# Side-chain swaps in a nanobody against an archaeal peptidase A2 domain-containing protein

The target is a peptidase A2 domain-containing protein from Archaea.

Target sequence, possibly a single domain: MGRIYRAVEISGNGGKEIAVAIVDTGADKTVISQTLANKIKTEMYGTFYAVCASQTMLKGRYADVVITEIRSKKQTKMPVGVSDVPFDTDDIDDDGIDVILEKNLKFNK

Starting nanobody, numbered sequentially along the chain: QLQLVESGGGLVQAGGSMRLSCAASRNIFDISMGWHRQAPGKQRELVAKIFVNKIKYADSVKGRFTISRDNTKNTVYLQMNSLKVEDTAVYYCAADDHYSGKYYWGQGTQVTVSS

A model of the two together, with the target as the first chain:
Amino acid sequence: MGRIYRAVEISGNGGKEIAVAIVDTGADKTVISQTLANKIKTEMYGTFYAVCASQTMLKGRYADVVITEIRSKKQTKMPVGVSDVPFDTDDIDDDGIDVILEKNLKFNK
Amino acid sequence: QLQLVESGGGLVQAGGSMRLSCAASRNIFDISMGWHRQAPGKQRELVAKIFVNKIKYADSVKGRFTISRDNTKNTVYLQMNSLKVEDTAVYYCAADDHYSGKYYWGQGTQVTVSS
């Protein structure tokens, strides 16, 4: 089973960042790392909980972002979770993955 | 379709430097680009790769080689410093398009490090 990666731009309140995302067929929410959230200076609110592919609960806060899929340039504005802990999903680099995309995320809604 | 053309190889003295280039036929920003090498009688091995903001190096080249990308020229570079005789190989540019699942190779460029 091959992993599905995408290049995305995540735009927050005070910046935007291009990142590598993994599309996780078991994820019920789109989640970004705290490191990425800090770089885009997003305002956080509420409380989120999510189950990842390993059945580990992620928790943290929500943030509103704009996600742009780089190849298509299509966008969606949506709430995402900002995880309290680093993701444990990386075989592509030495710094890990910063975005988990839920399955079937639609752009240009 | 994606075509890759390597250049910059040749003969260099040990301790010297060389830069390889890989020109792609289209935009490579969202494609995982990399360099592999194959010495005579050995298996092809990954040297370095770059995908968006992520870079990975083989342990044998860390601190000596640098991969970089110029998206305006659709070109990936490998700056090779402190070259050793063991770096002698044919160097191949590779592209892994995660959207299509297709993998592309260049024809290779010879790097020869003499003592």

Every structure and binding effect described here is a computational prediction, with no measurement behind it.

## Design 1: N53S

Swapping Asn53 in the binder's CDR2 for serine leaves the ranking about the same. The asparagine only grazes target Ile18, Ala19 and Val20, and the smaller serine makes no consistent contact, so there seems to be little to lose. Binder Phe51 also slips off target Ile92. The starting nanobody remains the parent sequence.

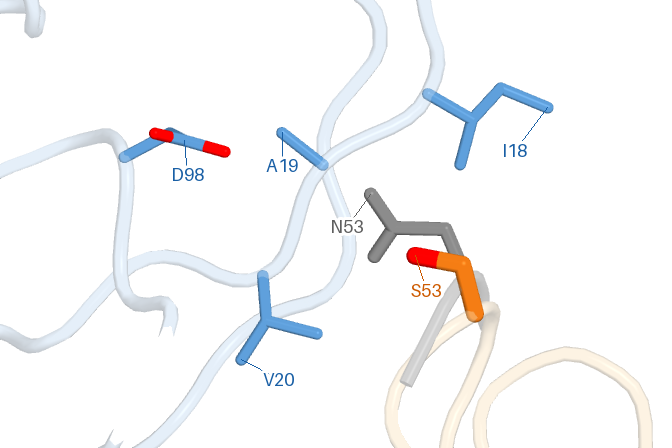
N53S, with the old side chain in gray, the new one in orange, and target Ile18, Ala19, Val20 and Asp98 in blue. Here and below, any dashes link polar atoms that lie close in one sampled model; the description keeps to bonds found in a majority of the models.

## Design 2: N53P

With proline at the same position, the nanobody ranks worse and the swap is dropped. The prediction gives no reliable placement on the target. Since serine is tolerated, the likely problem is the backbone: proline restricts its angles and removes an amide hydrogen, which could distort CDR2.

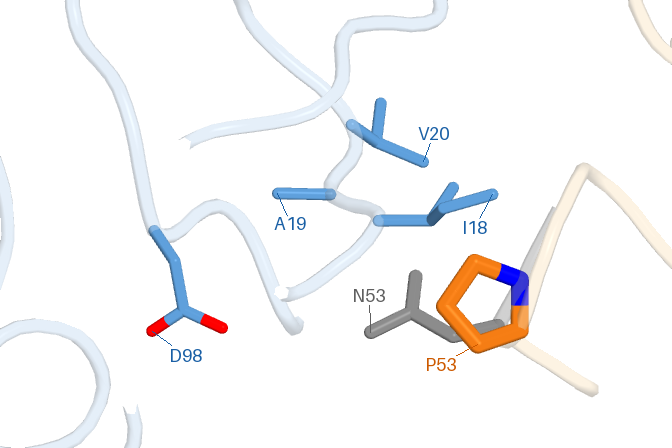
N53P beside target Ile18, Ala19, Val20 and Asp98.

## Design 3: F51L and D97S

Combining F51L in CDR2 with D97S in CDR3 is expected to give a much weaker binder. In the parent sequence, Phe51 rests against target Tyr5, Val20 and Ile92, while Asp97 forms a salt bridge with target Arg71. The variant has no dependable bound structure. Losing the aromatic ring, the charge or both could be responsible, and neither swap is kept.

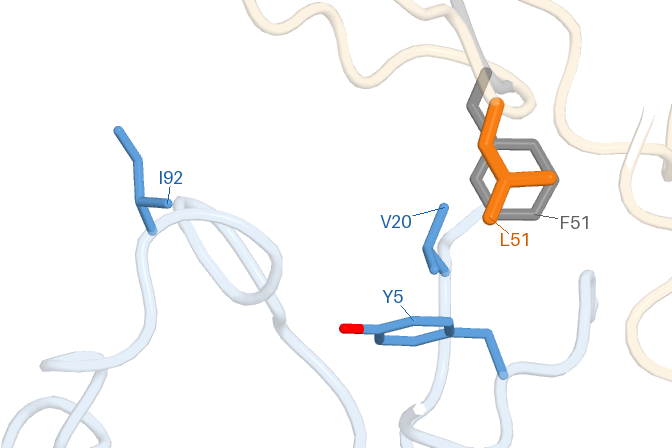
F51L with target Tyr5, Val20 and Ile92.

## Design 4: K56M and Y99W

K56M in CDR2 plus Y99W in CDR3 ranks level with the parent sequence, which stays in place. Lys56 only brushes target Ile92, whereas methionine lies against target Asp93. Tryptophan keeps Tyr99's contacts with target Arg6 and Arg71 but loses those with Glu69, including a hydrogen bond. The swaps may each be neutral, or they may cancel.

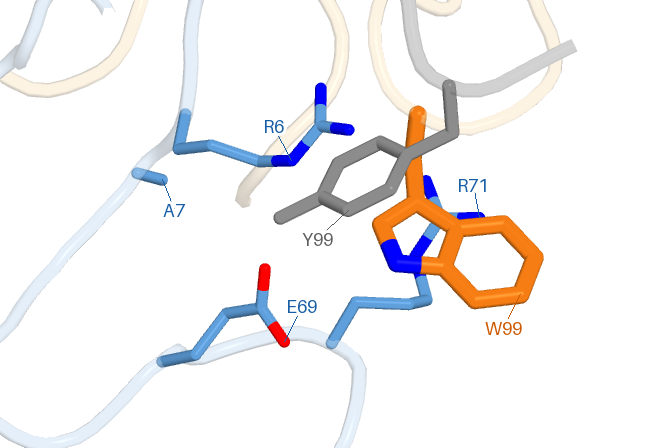
Y99W near target Arg6, Ala7, Glu69 and Arg71.

## Design 5: F29L and Y99F

The design carrying F29L in CDR1 and Y99F in CDR3 ranks better and becomes the parent sequence. Leu29 covers the same hydrophobic target residues as phenylalanine, Ile18 and Ile70. Phe99 stays against target Glu69 and Arg71, giving up the Arg6 contact and the hydrogen bond to Glu69.

Elsewhere, binder Asp30 gains contact with target Ile70, and binder Phe51 takes over target Ala7 from binder Val52. The loops may be settling into a better fit, though neither swap can be credited alone.

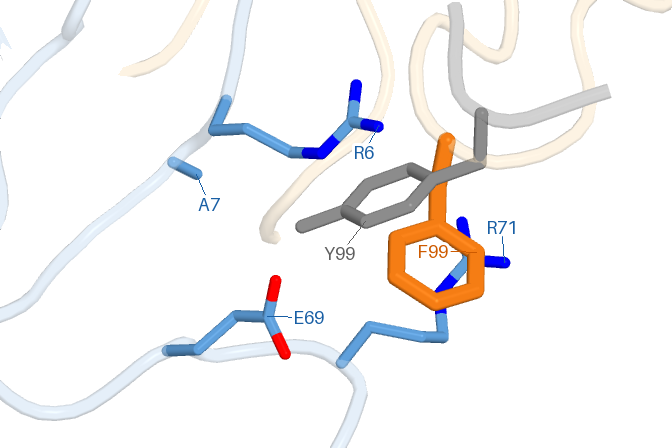
Y99F alongside target Arg6, Ala7, Glu69 and Arg71.

## Design 6: V52R

Arginine in place of CDR2's Val52 ranks far worse and is not kept. Valine sits on the target strand formed by Ile18, Ala19 and Val20. The variant cannot be placed with confidence, but a long, charged side chain is plausibly a poor match for this close, largely nonpolar contact.

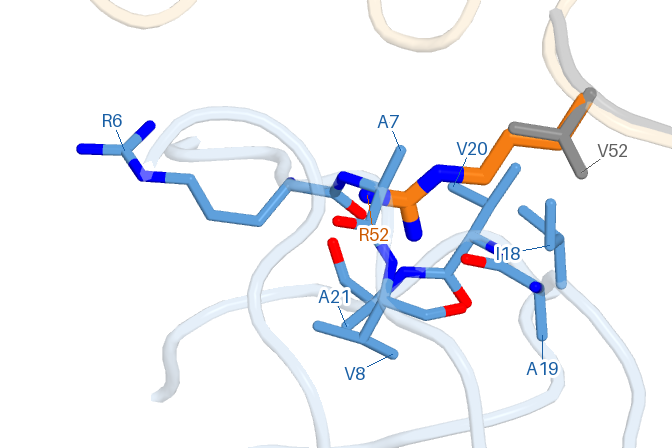
V52R laid onto the parent sequence's pose, with target residues including Ala7, Ile18, Ala19 and Val20.

## Design 7: K54R

Predicted binding is essentially unchanged by K54R in CDR2, so lysine stays. Lys54 forms a hydrogen bond to the backbone of target Gly96 and a salt bridge with Asp98. Arginine bonds instead to the target's Asp93 backbone and Asp94 side chain, while still touching Val20. This acidic loop apparently offers partners for either positive residue.

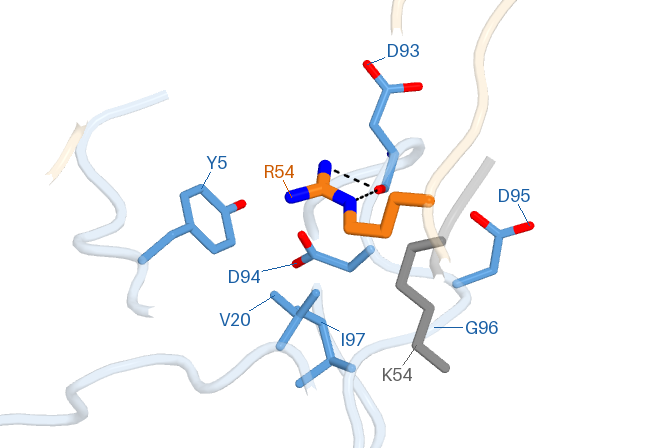
K54R with target Tyr5, Val20 and the loop from Asp93 to Ile97.

## Design 8: D30Q

With D30Q in CDR1, the nanobody is expected to be a far weaker binder, and the parent sequence stands. Asp30 nestles against target Ile70 and Arg71 and forms a salt bridge with the arginine. The glutamine variant yields no trustworthy complex. It changes both charge and length, and either could upset that pairing.

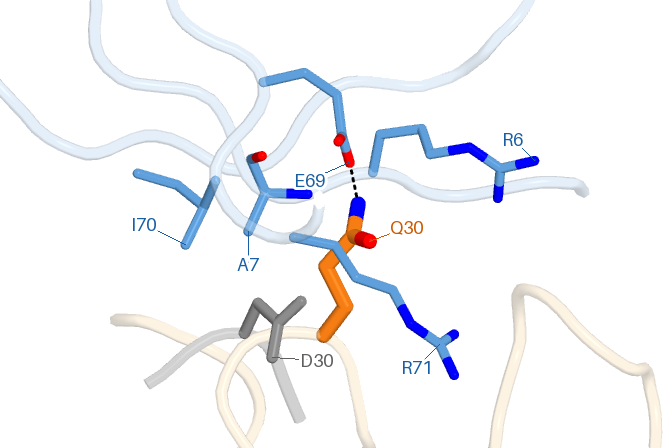
D30Q near target Glu69, Ile70 and Arg71.

## Design 9: F51H

Histidine at CDR2 position 51 ranks worse, so phenylalanine is retained. Phe51 touches target Ala7 and Val20, while histidine reaches only Val20. Binder Lys54 also loses its bonds to target Gly96 and Asp98, though new contacts form along that loop. A smaller, more polar ring probably covers this hydrophobic patch less well.

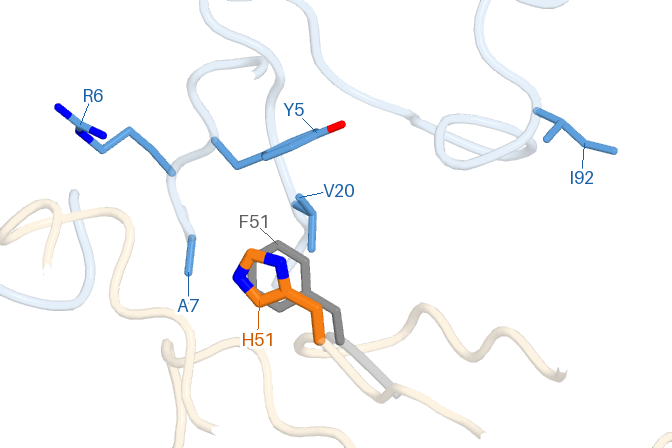
F51H among target Tyr5, Arg6, Ala7, Val20 and Ile92.

## Design 10: I55K

The CDR2 swap I55K is expected to make a stronger binder and is carried forward. Isoleucine hardly meets target Asp93. Lys55 makes a backbone-to-backbone hydrogen bond with that residue, and its backbone also bonds to target Asp94. Next door, binder Lys56 gains a hydrogen bond to the target's Asp90 backbone.

Position 55's new bonds come from its main chain, so the lysine may help indirectly, with its positive charge favoring a close approach to the acidic loop.

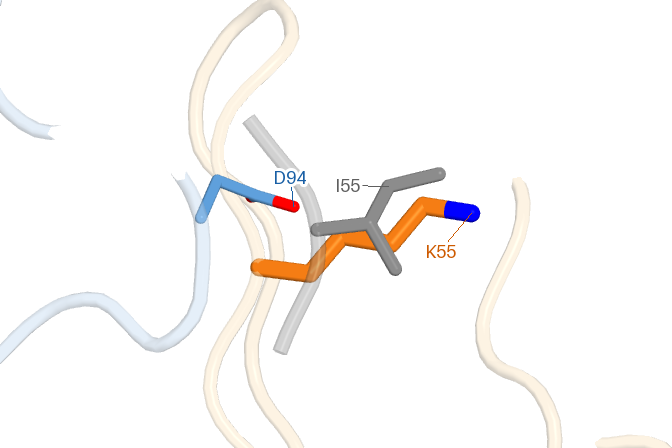
I55K next to target Asp94.

## Design 11: S100E

Changing Ser100 in CDR3 to glutamate ranks better, and the swap joins the parent sequence. Serine has no stable partner, whereas glutamate forms a salt bridge with target Arg71, which also pairs with binder Asp30 and Asp97. The added reach and negative charge likely explain the gain. Binder His98 also picks up a hydrogen bond to the backbone of target Tyr5.

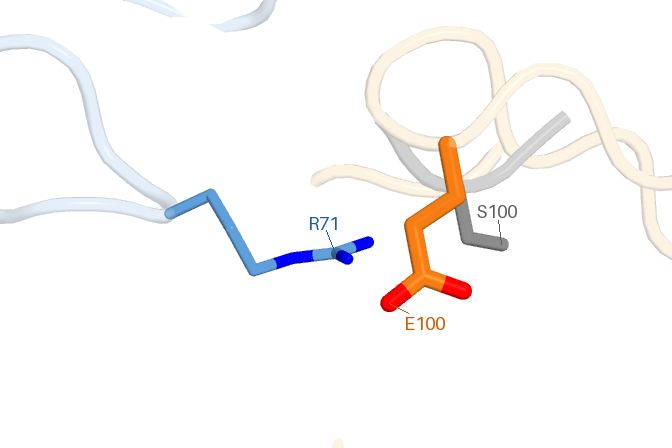
S100E next to target Arg71.

## Design 12: I31W

Tryptophan for Ile31 in CDR1 ranks far worse and is discarded. Both side chains only skim target Arg71, so their direct contacts do not explain the drop. However, neighboring binder Asp30 loses its packing against Arg71, which suggests that the bulky ring disturbs the loop around it.

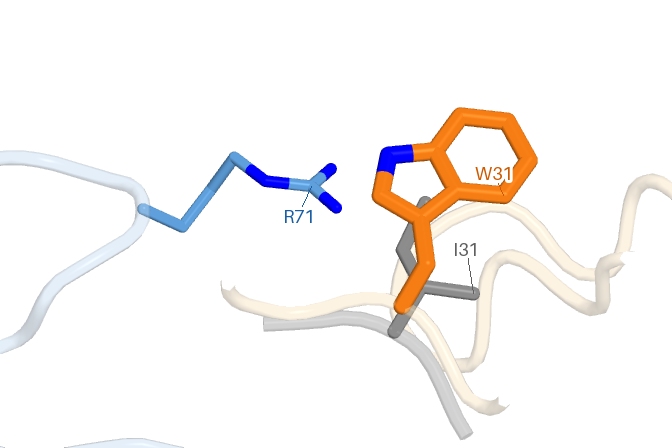
I31W shown with target Arg71.

## Design 13: D30E

A much weaker binder is expected from D30E in CDR1, so aspartate stays. Glutamate preserves the contacts with target Ile70 and Arg71, salt bridge included. The losses are elsewhere: binder His98 gives up hydrogen bonds to target Tyr5 and Arg6, and binder Lys49 no longer lies against target Asp91. Accommodating one extra methylene may shift the whole nanobody.

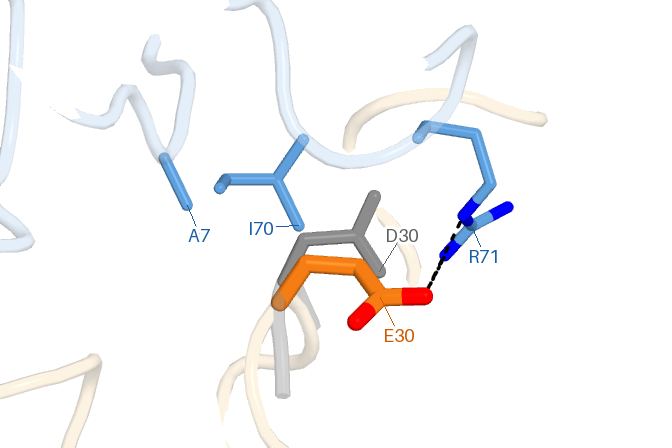
D30E with target Ala7, Ile70 and Arg71.

## Design 14: D30N

Asparagine at position 30 ranks far worse than the parent sequence and is set aside. It still touches target Arg71 but loses the salt bridge and the Ile70 contact. Because asparagine is close to aspartate in size, this points to the charge. Taken with D30Q and D30E, it suggests that the position needs both a negative charge and a short side chain.

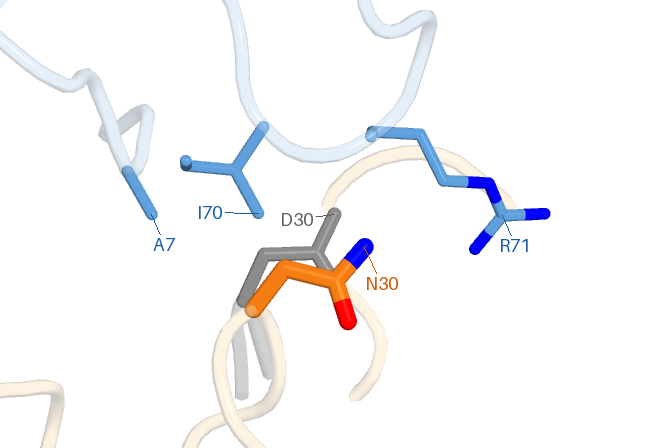
D30N beside target Ala7, Ile70 and Arg71.

## Design 15: K55I and H98S

Pairing K55I in CDR2 with H98S in CDR3 ranks worse, and neither is adopted. Ile55 keeps the backbone bond to target Asp93 but loses the one to Asp94. Ser98 maintains hydrogen bonds to target Tyr5 and Arg6, even adding one to Arg6, yet lacks histidine's packing against Tyr5. This design alone cannot separate the two losses.

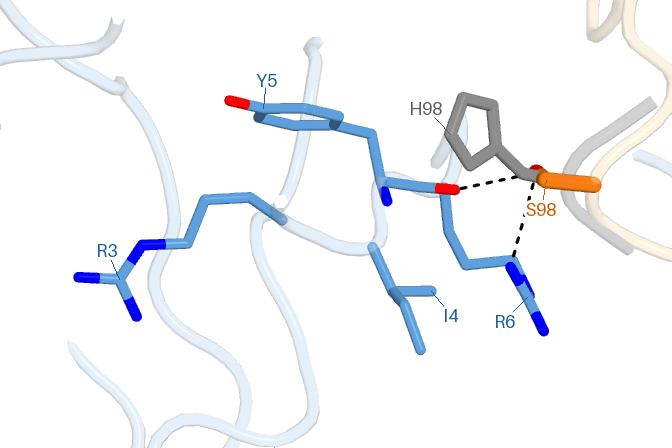
H98S with target Arg3, Ile4, Tyr5 and Arg6.

## Design 16: K56H

With K56H in CDR2, the design is expected to be a weaker binder, so lysine remains. Lys56 forms a salt bridge with target Asp93, bonds to the Asp90 backbone and lies along Asp91 and Ile92. Histidine touches target Asp91 and hydrogen-bonds to Asp93, but is shorter and mostly uncharged.

Reach and charge probably matter now that this position engages the acidic loop. When K56M was tolerated alongside Y99W, the lysine made almost no contact.

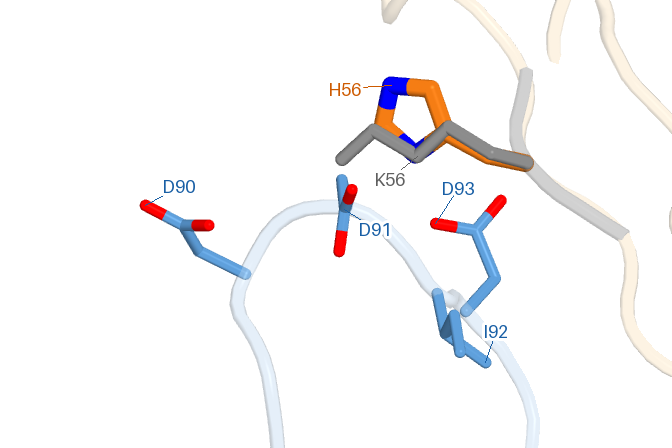
K56H against target Asp90, Asp91, Ile92 and Asp93.

## Design 17: K49Y

Replacing CDR2's Lys49 with tyrosine ranks far worse, leaving the parent sequence unchanged. Lysine forms a salt bridge with target Asp91, while tyrosine finds no lasting contact. Binder Lys55 and Lys56 also lose their hydrogen bonds to the target backbone at Asp93 and Asp90, respectively. Lys49 thus appears to help hold this stretch against the acidic loop.

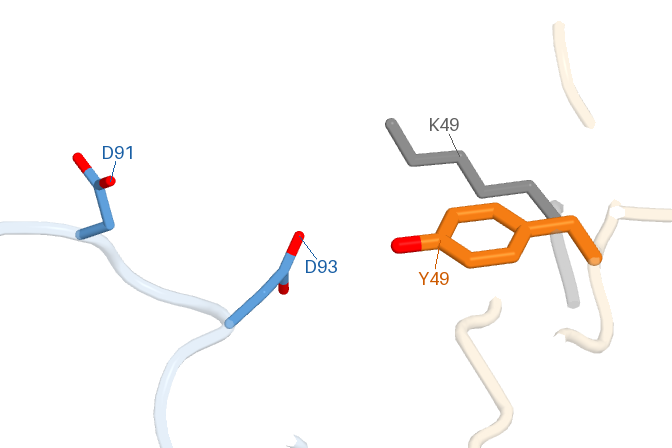
K49Y near target Asp91 and Asp93.

## Design 18: H98S

On its own, H98S in CDR3 ranks worse and is not carried forward. Histidine rests against target Tyr5 and makes hydrogen bonds with Tyr5 and Arg6, whereas serine here only grazes Tyr5. Binder Lys49 also loses its salt bridge to target Asp91. Both Ser98 designs lack the packing against Tyr5, which suggests that histidine's ring matters.

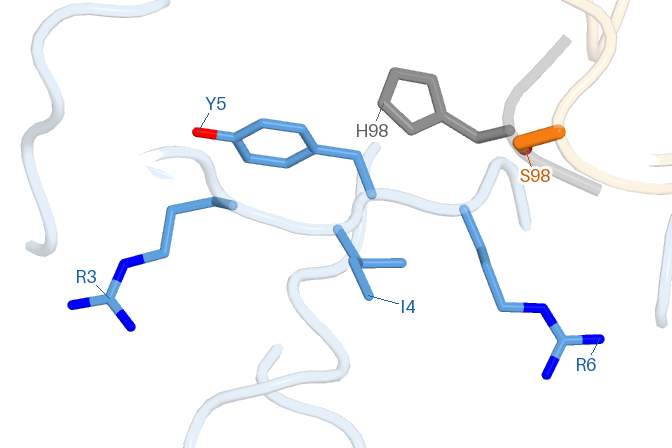
H98S beside the target segment from Arg3 to Arg6.

## The resulting sequence

The best overall is Design 11, which carries F29L, I55K, Y99F and S100E. It ranks far better than the starting nanobody, and its interface is predicted with confidence.

Final sequence: QLQLVESGGGLVQAGGSMRLSCAASRNILDISMGWHRQAPGKQRELVAKIFVNKKKYADSVKGRFTISRDNTKNTVYLQMNSLKVEDTAVYYCAADDHFEGKYYWGQGTQVTVSS

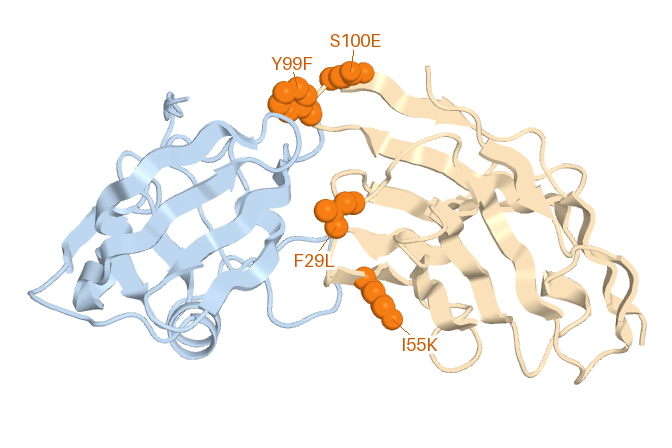
The final complex, with the target in pale blue, the binder in pale orange and the side chains that differ from the start as orange spheres.

## What this target wants from a binder

Around target Arg71, the predictions favor negative charge from binder Asp30, Asp97 and Glu100. Position 30 is especially strict, with glutamate, asparagine and glutamine all ranking far below aspartate.

Along the target's acidic loop, Asp90 to Asp98, they favor a positive CDR2. Binder Lys49, Lys54 and Lys56 supply salt bridges, and Lys55 bonds through its backbone. Arginine serves about equally well at 54.

Between these charged regions, they favor nonpolar and ring contacts: binder Phe51 and a compact Val52 around target Val20, and binder His98 against target Tyr5. Binder Leu29 and Phe99 are supported only as a pair.

The swaps to avoid, by these predictions, are proline at 53, a bulky tryptophan at 31, arginine at 52, histidine at 51, serine at 98, and rings in place of the salt-bridging lysines at 49 and 56.